The target is an HPt domain-containing protein from Alphaproteobacteria: MISWRCREDSMMLELQDLVQRLEATGRQILETPTQLDLHRDLLQLIHQISVLARAPDLPLFLRSGAKDIETSAVRVARTLEAPASPDLAEIVREMQASLEALRSAIERGRA

The starting minibinder is: MKEAKKKLKKAKKRYNRLRRRLRRYLILFMDGPEDVDPEDIEELIKEVSRELDRTIKEMRKYQKEIEKE

This is the structural model for those sequences.
Amino acid sequence: MISWRCREDSMMLELQDLVQRLEATGRQILETPTQLDLHRDLLQLIHQISVLARAPDLPLFLRSGAKDIETSAVRVARTLEAPASPDLAEIVREMQASLEALRSAIERGRA
Amino acid sequence: MKEAKKKLKKAKKRYNRLRRRLRRYLILFMDGPEDVDPEDIEELIKEVSRELDRTIKEMRKYQKEIEKE
Repeated sequence: MISWRCREDSMMLELQDLVQRLEATGRQILETPTQLDLHRDLLQLIHQISVLARAPDLPLFLRSGAKDIETSAVRVARTLEAPASPDLAEIVREMQASLEALRSAIERGRA
Repeated sequence: MKEAKKKLKKAKKRYNRLRRRLRRYLILFMDGPEDVDPEDIEELIKEVSRELDRTIKEMRKYQKEIEKE
């Protein structure tokens, strides 16, 4: 009983850290979309959140939020592949809105 | 000078190919068919990620060489 609760708390902390890192990456993309590392950093974060979204111990109420992040982050990554897309800022802000929703769900789950 | 610009151009093409491939592998990991083992896809992700890191390092090297001119 106690061990599964500690593991669930650890996973929620991991998810929270990924959300913070994705939020930071999103802000950097809006400021300097041509930085070489930003696309690669985003792709690494997408991989990490997709692994966590499929972990059997992730609470069910967080899974849909994590999958929404996968979808929106992949859209940002795809948009960065094209030169100077006029939609980039809108698509990044959509990812940021999904991140805020997931952050709120994590905070409710920890309360 | 001219050689560094040519090498940067080649590295940029490789960079673009690698990041598109990585995104496609990520999509397969997320939504791949049942007969595709996600563990095999994860190994491809790791391999492409290492190549991408090396390519970014090369691009930085060539960019610095151009800026010294």

Every structure and binding outcome here is a computed prediction, and none is measured.

If I introduce p.Leu26Asn and p.Arg60Lys into the starting binder, does binding go down?

Prediction: No, it holds steady. Leu26, on the binder's first helix, lies against target Leu43, Ile46 and His47. Asparagine keeps only the Ile46 packing but hydrogen-bonds to the Leu43 backbone, which may compensate. On the second helix, Lys60 preserves the salt bridge to target Asp37. The starting design remains the incumbent, the best so far and the basis for new variants.

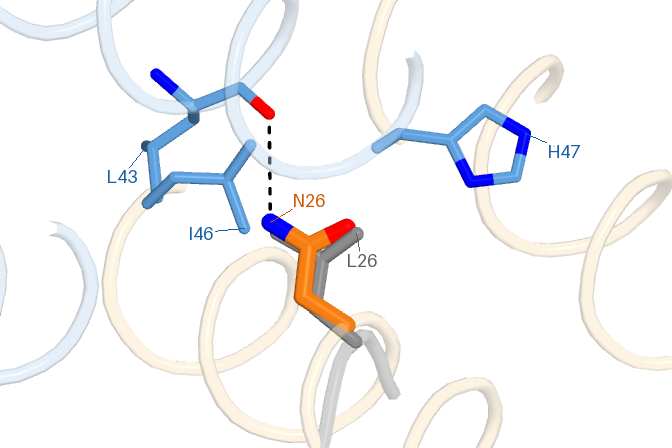
The p.Leu26Asn site with target Leu43, Ile46 and His47 in blue, the old side chain in gray and the new in orange. Each close-up shows one of several predicted models, with close polar atoms joined by dashes; only those that persist from model to model count as bonds in the text.

Do p.Arg20Ser, p.Ile27Leu and p.Arg60Met improve binding to the target?

Prediction: No, they make it far worse. On the first helix, Ser20 loses arginine's salt bridge and hydrogen bond with target Glu81, and Leu27 only grazes target Val74, where isoleucine packs. Met60 gives up the salt bridge to target Asp37. Losing two charge pairs is a plausible cause, though no mutation is isolated.

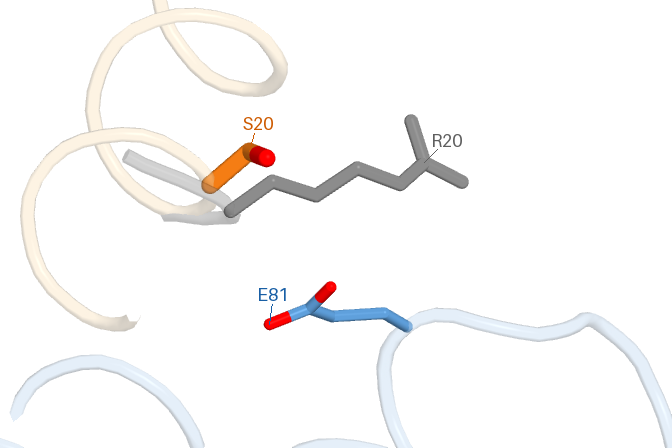
The p.Arg20Ser site with target Glu81.

How does p.Arg60Tyr look for binding?

Prediction: Unremarkable, with binding about unchanged. Tyrosine replaces the salt bridge to target Asp37 with a hydrogen bond and rests against target Leu36 and Asp37. The trade appears even, so this position seems not to need a charge. The incumbent keeps Arg60.

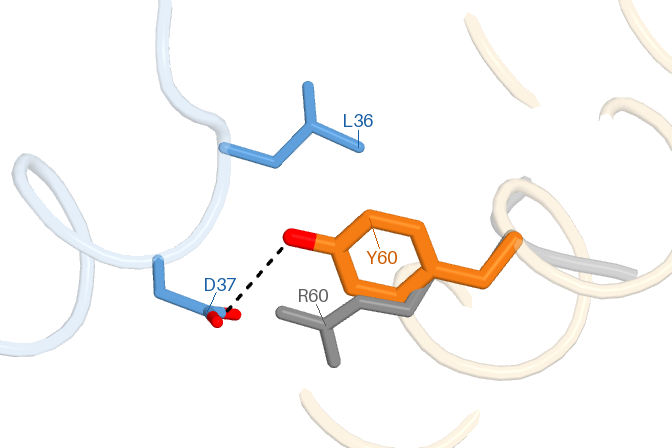
The p.Arg60Tyr site with target Leu36 and Asp37.

If I introduce p.Arg20Thr, p.Ile45Thr and p.Ile56Tyr, does binding go down?

Prediction: Yes, it drops steeply, and the variant cannot be placed reliably on the target. In the incumbent, Arg20 pairs with target Glu81, while on the second helix Ile45 meets target His47 and Ile56 meets target Leu36 and Arg40. Lost charge, reduced packing and added bulk could each contribute.

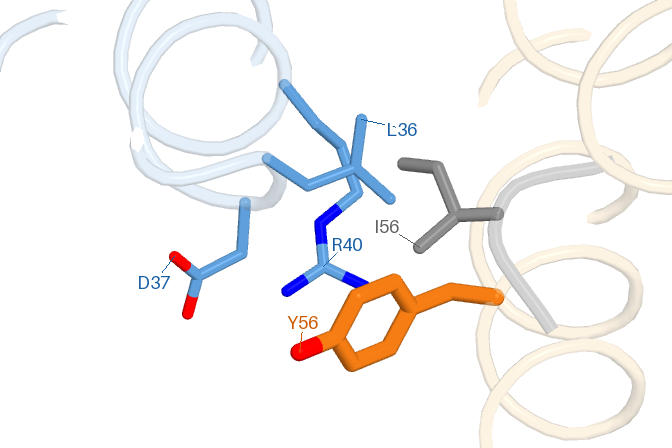
The p.Ile56Tyr site with target Leu36, Asp37 and Arg40.

Do p.Arg19Val, p.Leu52Gln and p.Arg60Lys improve binding?

Prediction: No, they make it worse. On the first helix, Val19 touches target His39, Leu43 and Glu81 but loses arginine's hydrogen bonds to target His39 and the Leu80 backbone. On the second, Gln52 still meets target Arg40 and Lys60 still pairs with target Asp37. The missing bonds or the added polarity at 52 may be responsible.

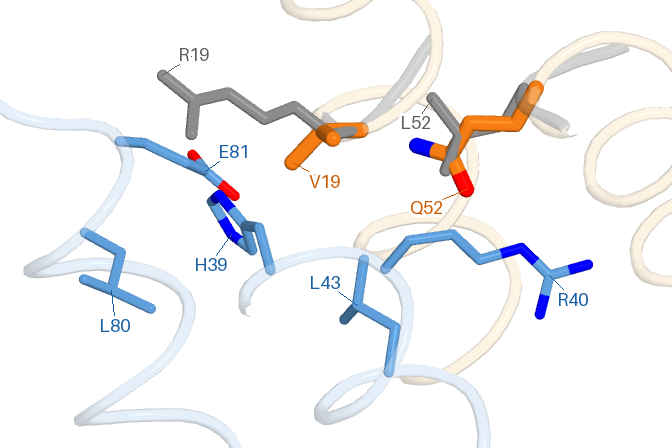
The p.Arg19Val and p.Leu52Gln sites with target His39, Arg40, Leu43, Leu80 and Glu81.

How does p.Glu42Tyr look for binding?

Prediction: Poor; binding deteriorates sharply, with no dependable bound structure. Glu42, on the binder's second helix, touches target His47 and hydrogen-bonds to it. A bulky, neutral ring probably cannot reproduce the carboxylate's fit against that histidine.

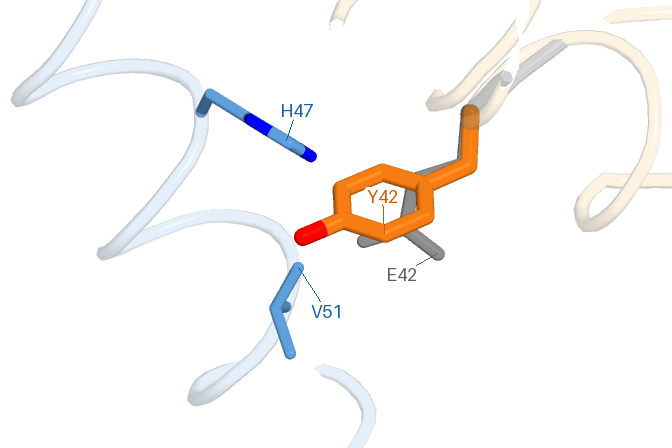
The p.Glu42Tyr variant laid onto the incumbent's pose, with target His47 and Val51.

If I introduce p.Ile45Asp, does binding go down?

Prediction: Yes, it falls a long way, and the binding arrangement becomes uncertain. Binder Ile45 offers target His47 a nonpolar surface. Aspartate is shorter and charged, so it likely sacrifices packing and is costly to remove from water.

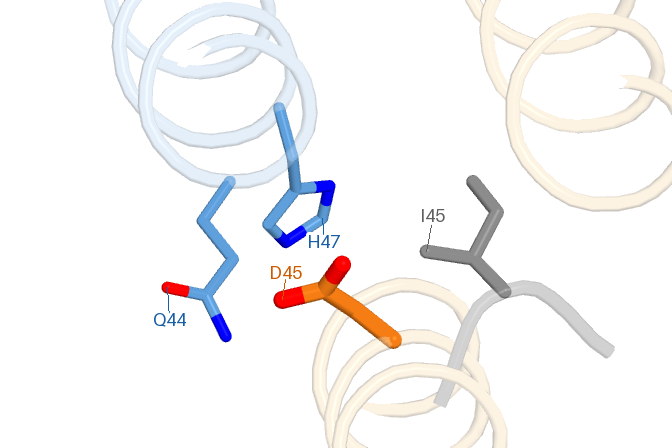
The p.Ile45Asp site with target Gln44 and His47.

Do p.Arg20Phe, p.Leu22Gln and p.Arg23Lys improve binding?

Prediction: No, they make it much worse, leaving no trustworthy complex. On the incumbent's first helix, Arg20 and Arg23 both form salt bridges with target Glu81, and Leu22 lies against target Leu43. Disturbing those pairs while making a hydrophobic contact polar may be too much at once.

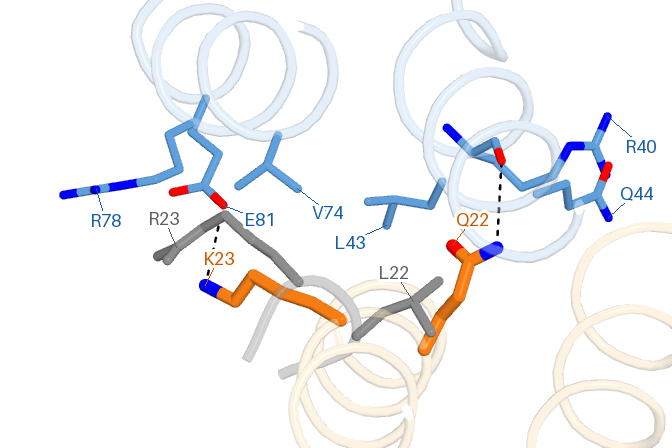
The p.Arg23Lys and p.Leu22Gln sites with target residues including Leu43, Val74, Arg78 and Glu81.

How do p.Tyr15Glu, p.Glu42Phe and p.Leu52Asn look for binding?

Prediction: Very poor; binding deteriorates greatly and the binder's placement is unresolved. Tyr15, on the first helix, only brushes target Leu36 and His39, whereas binder Glu42 bonds to target His47 and Leu52 lies along target Arg40. Another aromatic ring at 42 is a reasonable suspect, although the other mutations may share the blame.

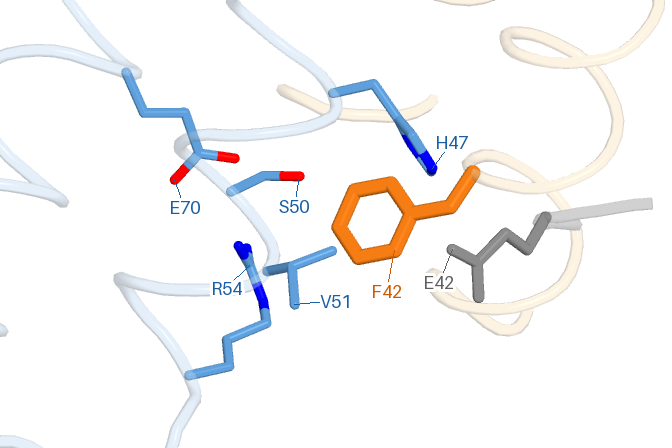
The p.Glu42Phe site with target His47, Ser50, Val51, Arg54 and Glu70.

If I introduce p.Arg23Met, p.Leu52Ile and p.Arg60Tyr, does binding go down?

Prediction: Yes, it drops. Binder Arg23 reaches target Val74, Arg78 and Glu81, but methionine meets only Ala77. Ile52 nearly loses touch with target Arg40, and binder Arg19 and Arg20 lose hydrogen bonds to the target backbone. Since Tyr60 is neutral alone and still bonds to target Asp37, the other two mutations are likelier causes.

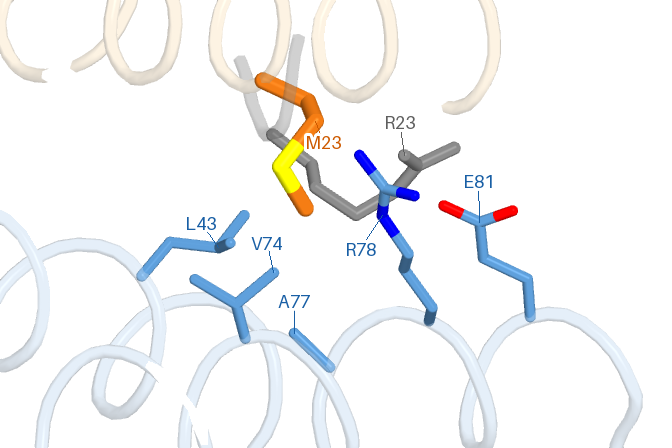
The p.Arg23Met site with target Leu43, Val74, Ala77, Arg78 and Glu81.

Do p.Arg23Tyr, p.Leu26Met and p.Asp53Glu improve binding?

Prediction: No, they make it far worse, and the new contacts cannot be read with confidence. Tyrosine removes the charge that pairs with target Glu81, methionine reshapes the surface facing target Leu43, Ile46 and His47, and glutamate lengthens the second-helix partner of target Arg40. Their effects cannot be separated.

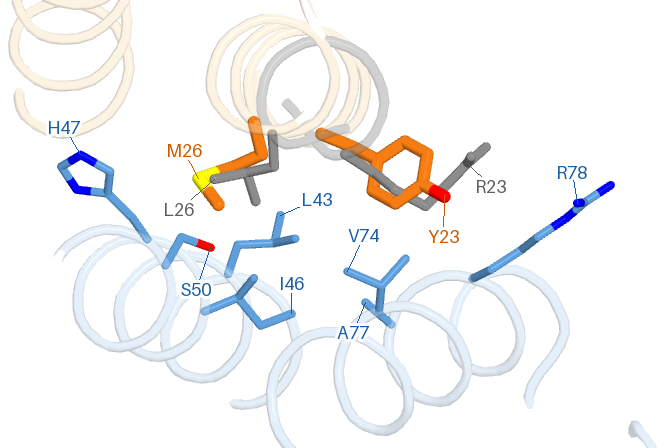
The p.Arg23Tyr and p.Leu26Met sites with target residues including Leu43, Ile46, His47, Val74 and Arg78.

How do p.Arg23Leu, p.Phe29Tyr and p.Glu42Asp look for binding?

Prediction: Promising; binding improves. Leu23 gives up the salt bridge to target Glu81 but nestles among target Leu43, Val74, Ala77 and Arg78. This largely nonpolar patch plausibly suits leucine, which also removes a positive charge from beside Arg78. On the first helix, Tyr29 retains phenylalanine's contacts with target Ser50 and Val51 and adds Arg54, while Asp42 keeps the hydrogen bond to target His47. Elsewhere, binder Tyr15 gains a hydrogen bond to the target's Leu36 backbone. No single mutation can take the credit, and all three enter the new incumbent.

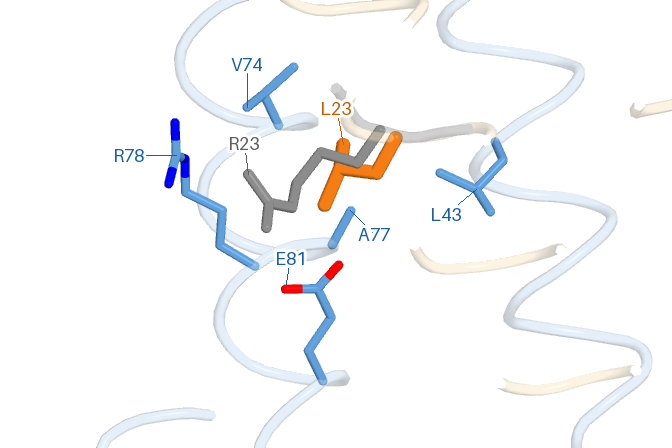
The p.Arg23Leu site with target Leu43, Val74, Ala77, Arg78 and Glu81.

If I introduce p.Leu26Lys, does binding go down?

Prediction: Yes, it plunges, and no convincing complex forms in the model. Binder Leu26 sits against target Leu43, Ile46 and His47. Neutral asparagine is tolerated here in an earlier variant, so lysine's charge or length is a likelier problem than polarity alone.

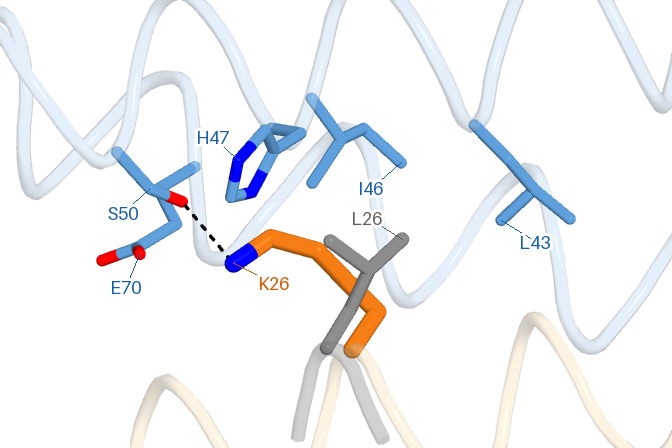
The p.Leu26Lys site with target Leu43, Ile46, His47, Ser50 and Glu70.

Does p.Leu52Gln alone improve binding?

Prediction: No, it makes binding worse. Both side chains lie against target Arg40, so the contacts do not explain the loss. Leucine may better match the hydrocarbon stem of that arginine.

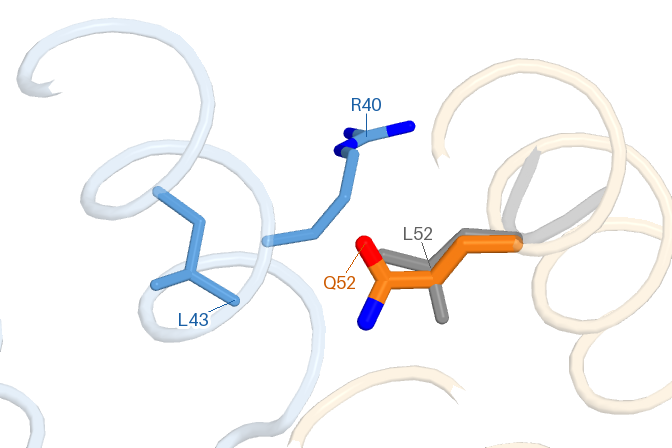
The p.Leu52Gln site with target Arg40 and Leu43.

How do p.Arg19Leu and p.Ser49Glu look for binding?

Prediction: Favorable; binding improves. Leu19 loses the hydrogen bond to target His39 but keeps packing against His39 and Leu43 and adds Arg40. On the second helix, Ser49 hardly reaches target Gln44, whereas the longer glutamate contacts both Gln44 and His47 and hydrogen-bonds to the histidine. Wider nonpolar packing, the new bond or both may account for the gain. Both mutations join the incumbent.

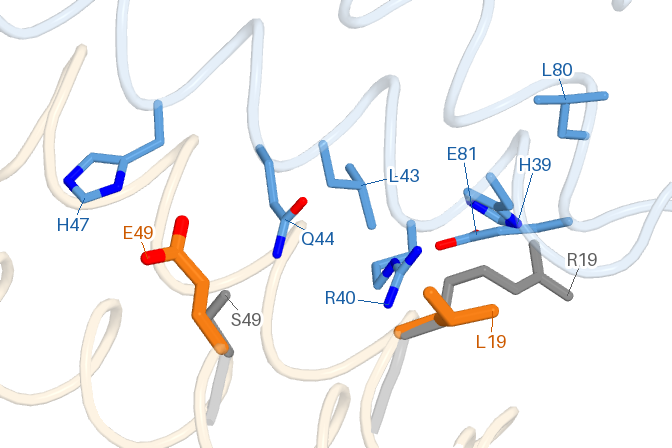
The p.Arg19Leu and p.Ser49Glu sites with target residues including His39, Arg40, Leu43, Gln44 and His47.

If I introduce p.Glu51Gln, does binding go down?

Prediction: No, it holds steady. Neither side chain at this second-helix position makes lasting contact with the target, which probably explains why removing the charge matters little. The incumbent keeps Glu51.

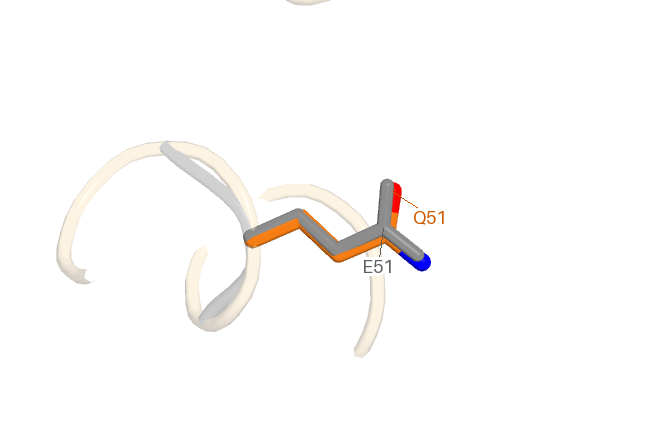
The p.Glu51Gln site, with no target residue close enough to draw.

Does p.Asp53Asn improve binding?

Prediction: No, it is roughly neutral. The salt bridge to target Arg40 gives way to hydrogen bonds with target Arg40 and Gln44. A similarly sized amide apparently serves about as well as the acid, and Asp53 stays.

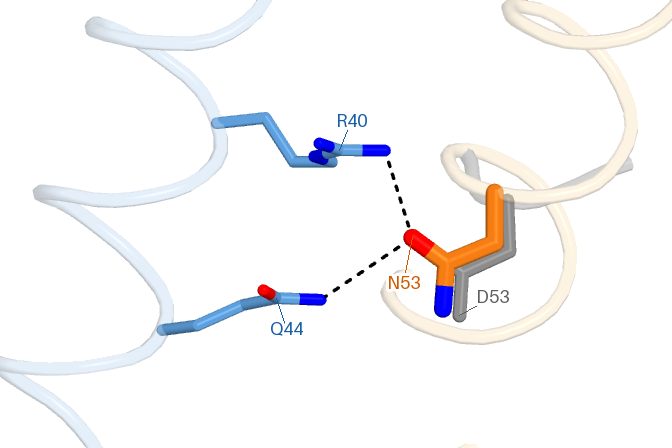
The p.Asp53Asn site with target Arg40 and Gln44.

How does p.Tyr15Ala look for binding?

Prediction: Promising; binding improves. Alanine loses tyrosine's hydrogen bond to the backbone of target Leu36 and scarcely reaches that residue. Binder Leu19 gains contact with Leu36, while binder Ile56 loses it. The contacts do not clearly explain the gain, though removing the ring may let the helix settle more comfortably. Ala15 joins the incumbent.

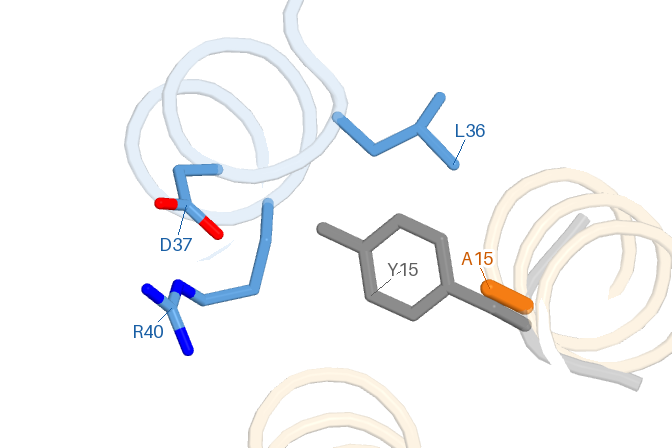
The p.Tyr15Ala site with target Leu36, Asp37 and Arg40.

If I introduce p.Lys12Gln, does binding go down?

Prediction: No, it stays about level. Both side chains at this first-helix position only skim target Leu36, so the site is probably too peripheral to matter much. The incumbent keeps Lys12.

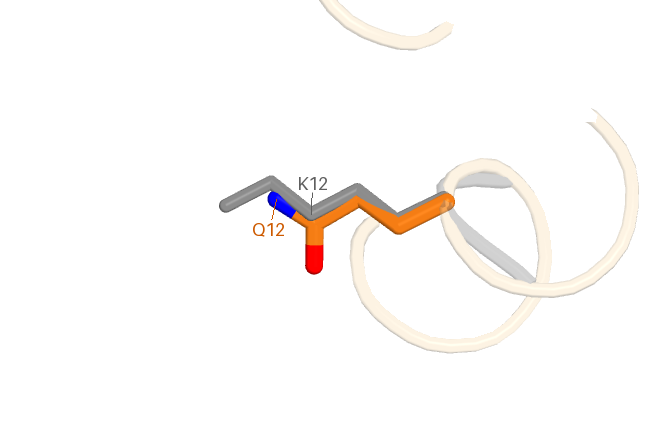
The p.Lys12Gln site, with no target residue near enough to show.

The best design overall carries p.Tyr15Ala, p.Arg19Leu, p.Arg23Leu, p.Phe29Tyr, p.Glu42Asp and p.Ser49Glu. Its interface is modeled with confidence, and it is predicted to bind far better than the start. Its sequence is: MKEAKKKLKKAKKRANRLLRRLLRYLILYMDGPEDVDPEDIDELIKEVERELDRTIKEMRKYQKEIEKE

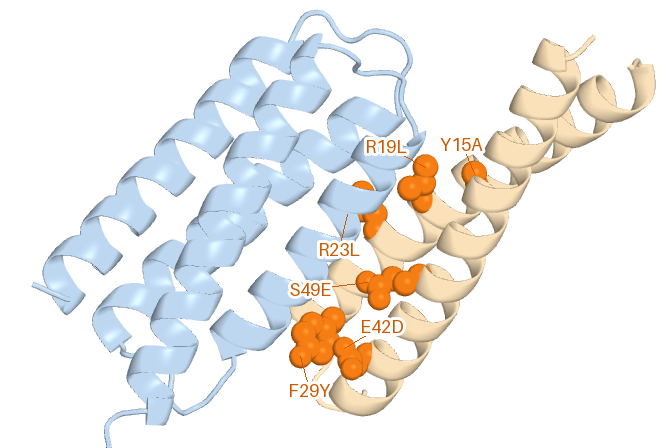
The final complex, with the target pale blue, the binder pale orange and side chains that differ from the start as orange spheres.

Against this target, the predictions favor a largely nonpolar face on the binder's first helix. Leu19, Leu22, Leu23 and Leu26 surround target Leu43, Ile27 and Met30 cover target Val74, and Tyr29 and Met30 reach target Ser50 and Arg54. The leucines at 19 and 23 are supported only in combination with other mutations, whereas small alanine at 15 helps alone. Binder Arg20, beside target Glu81, seems worth keeping, though it is never changed by itself.

On the second helix, the predictions favor meeting target His47 with hydrophobic Ile45 and hydrogen-bonding acids at 42 and 49. Target Arg40 is suited by leucine at 52 and aspartate or asparagine at 53. Binder Ile56 and Met59 add packing near target Leu36 and Asp37, and position 60 tolerates arginine, lysine or tyrosine as a partner for Asp37. The clearest things to avoid in the binder, each predicted to weaken binding by itself, are lysine at 26, tyrosine at 42, aspartate at 45 and glutamine at 52.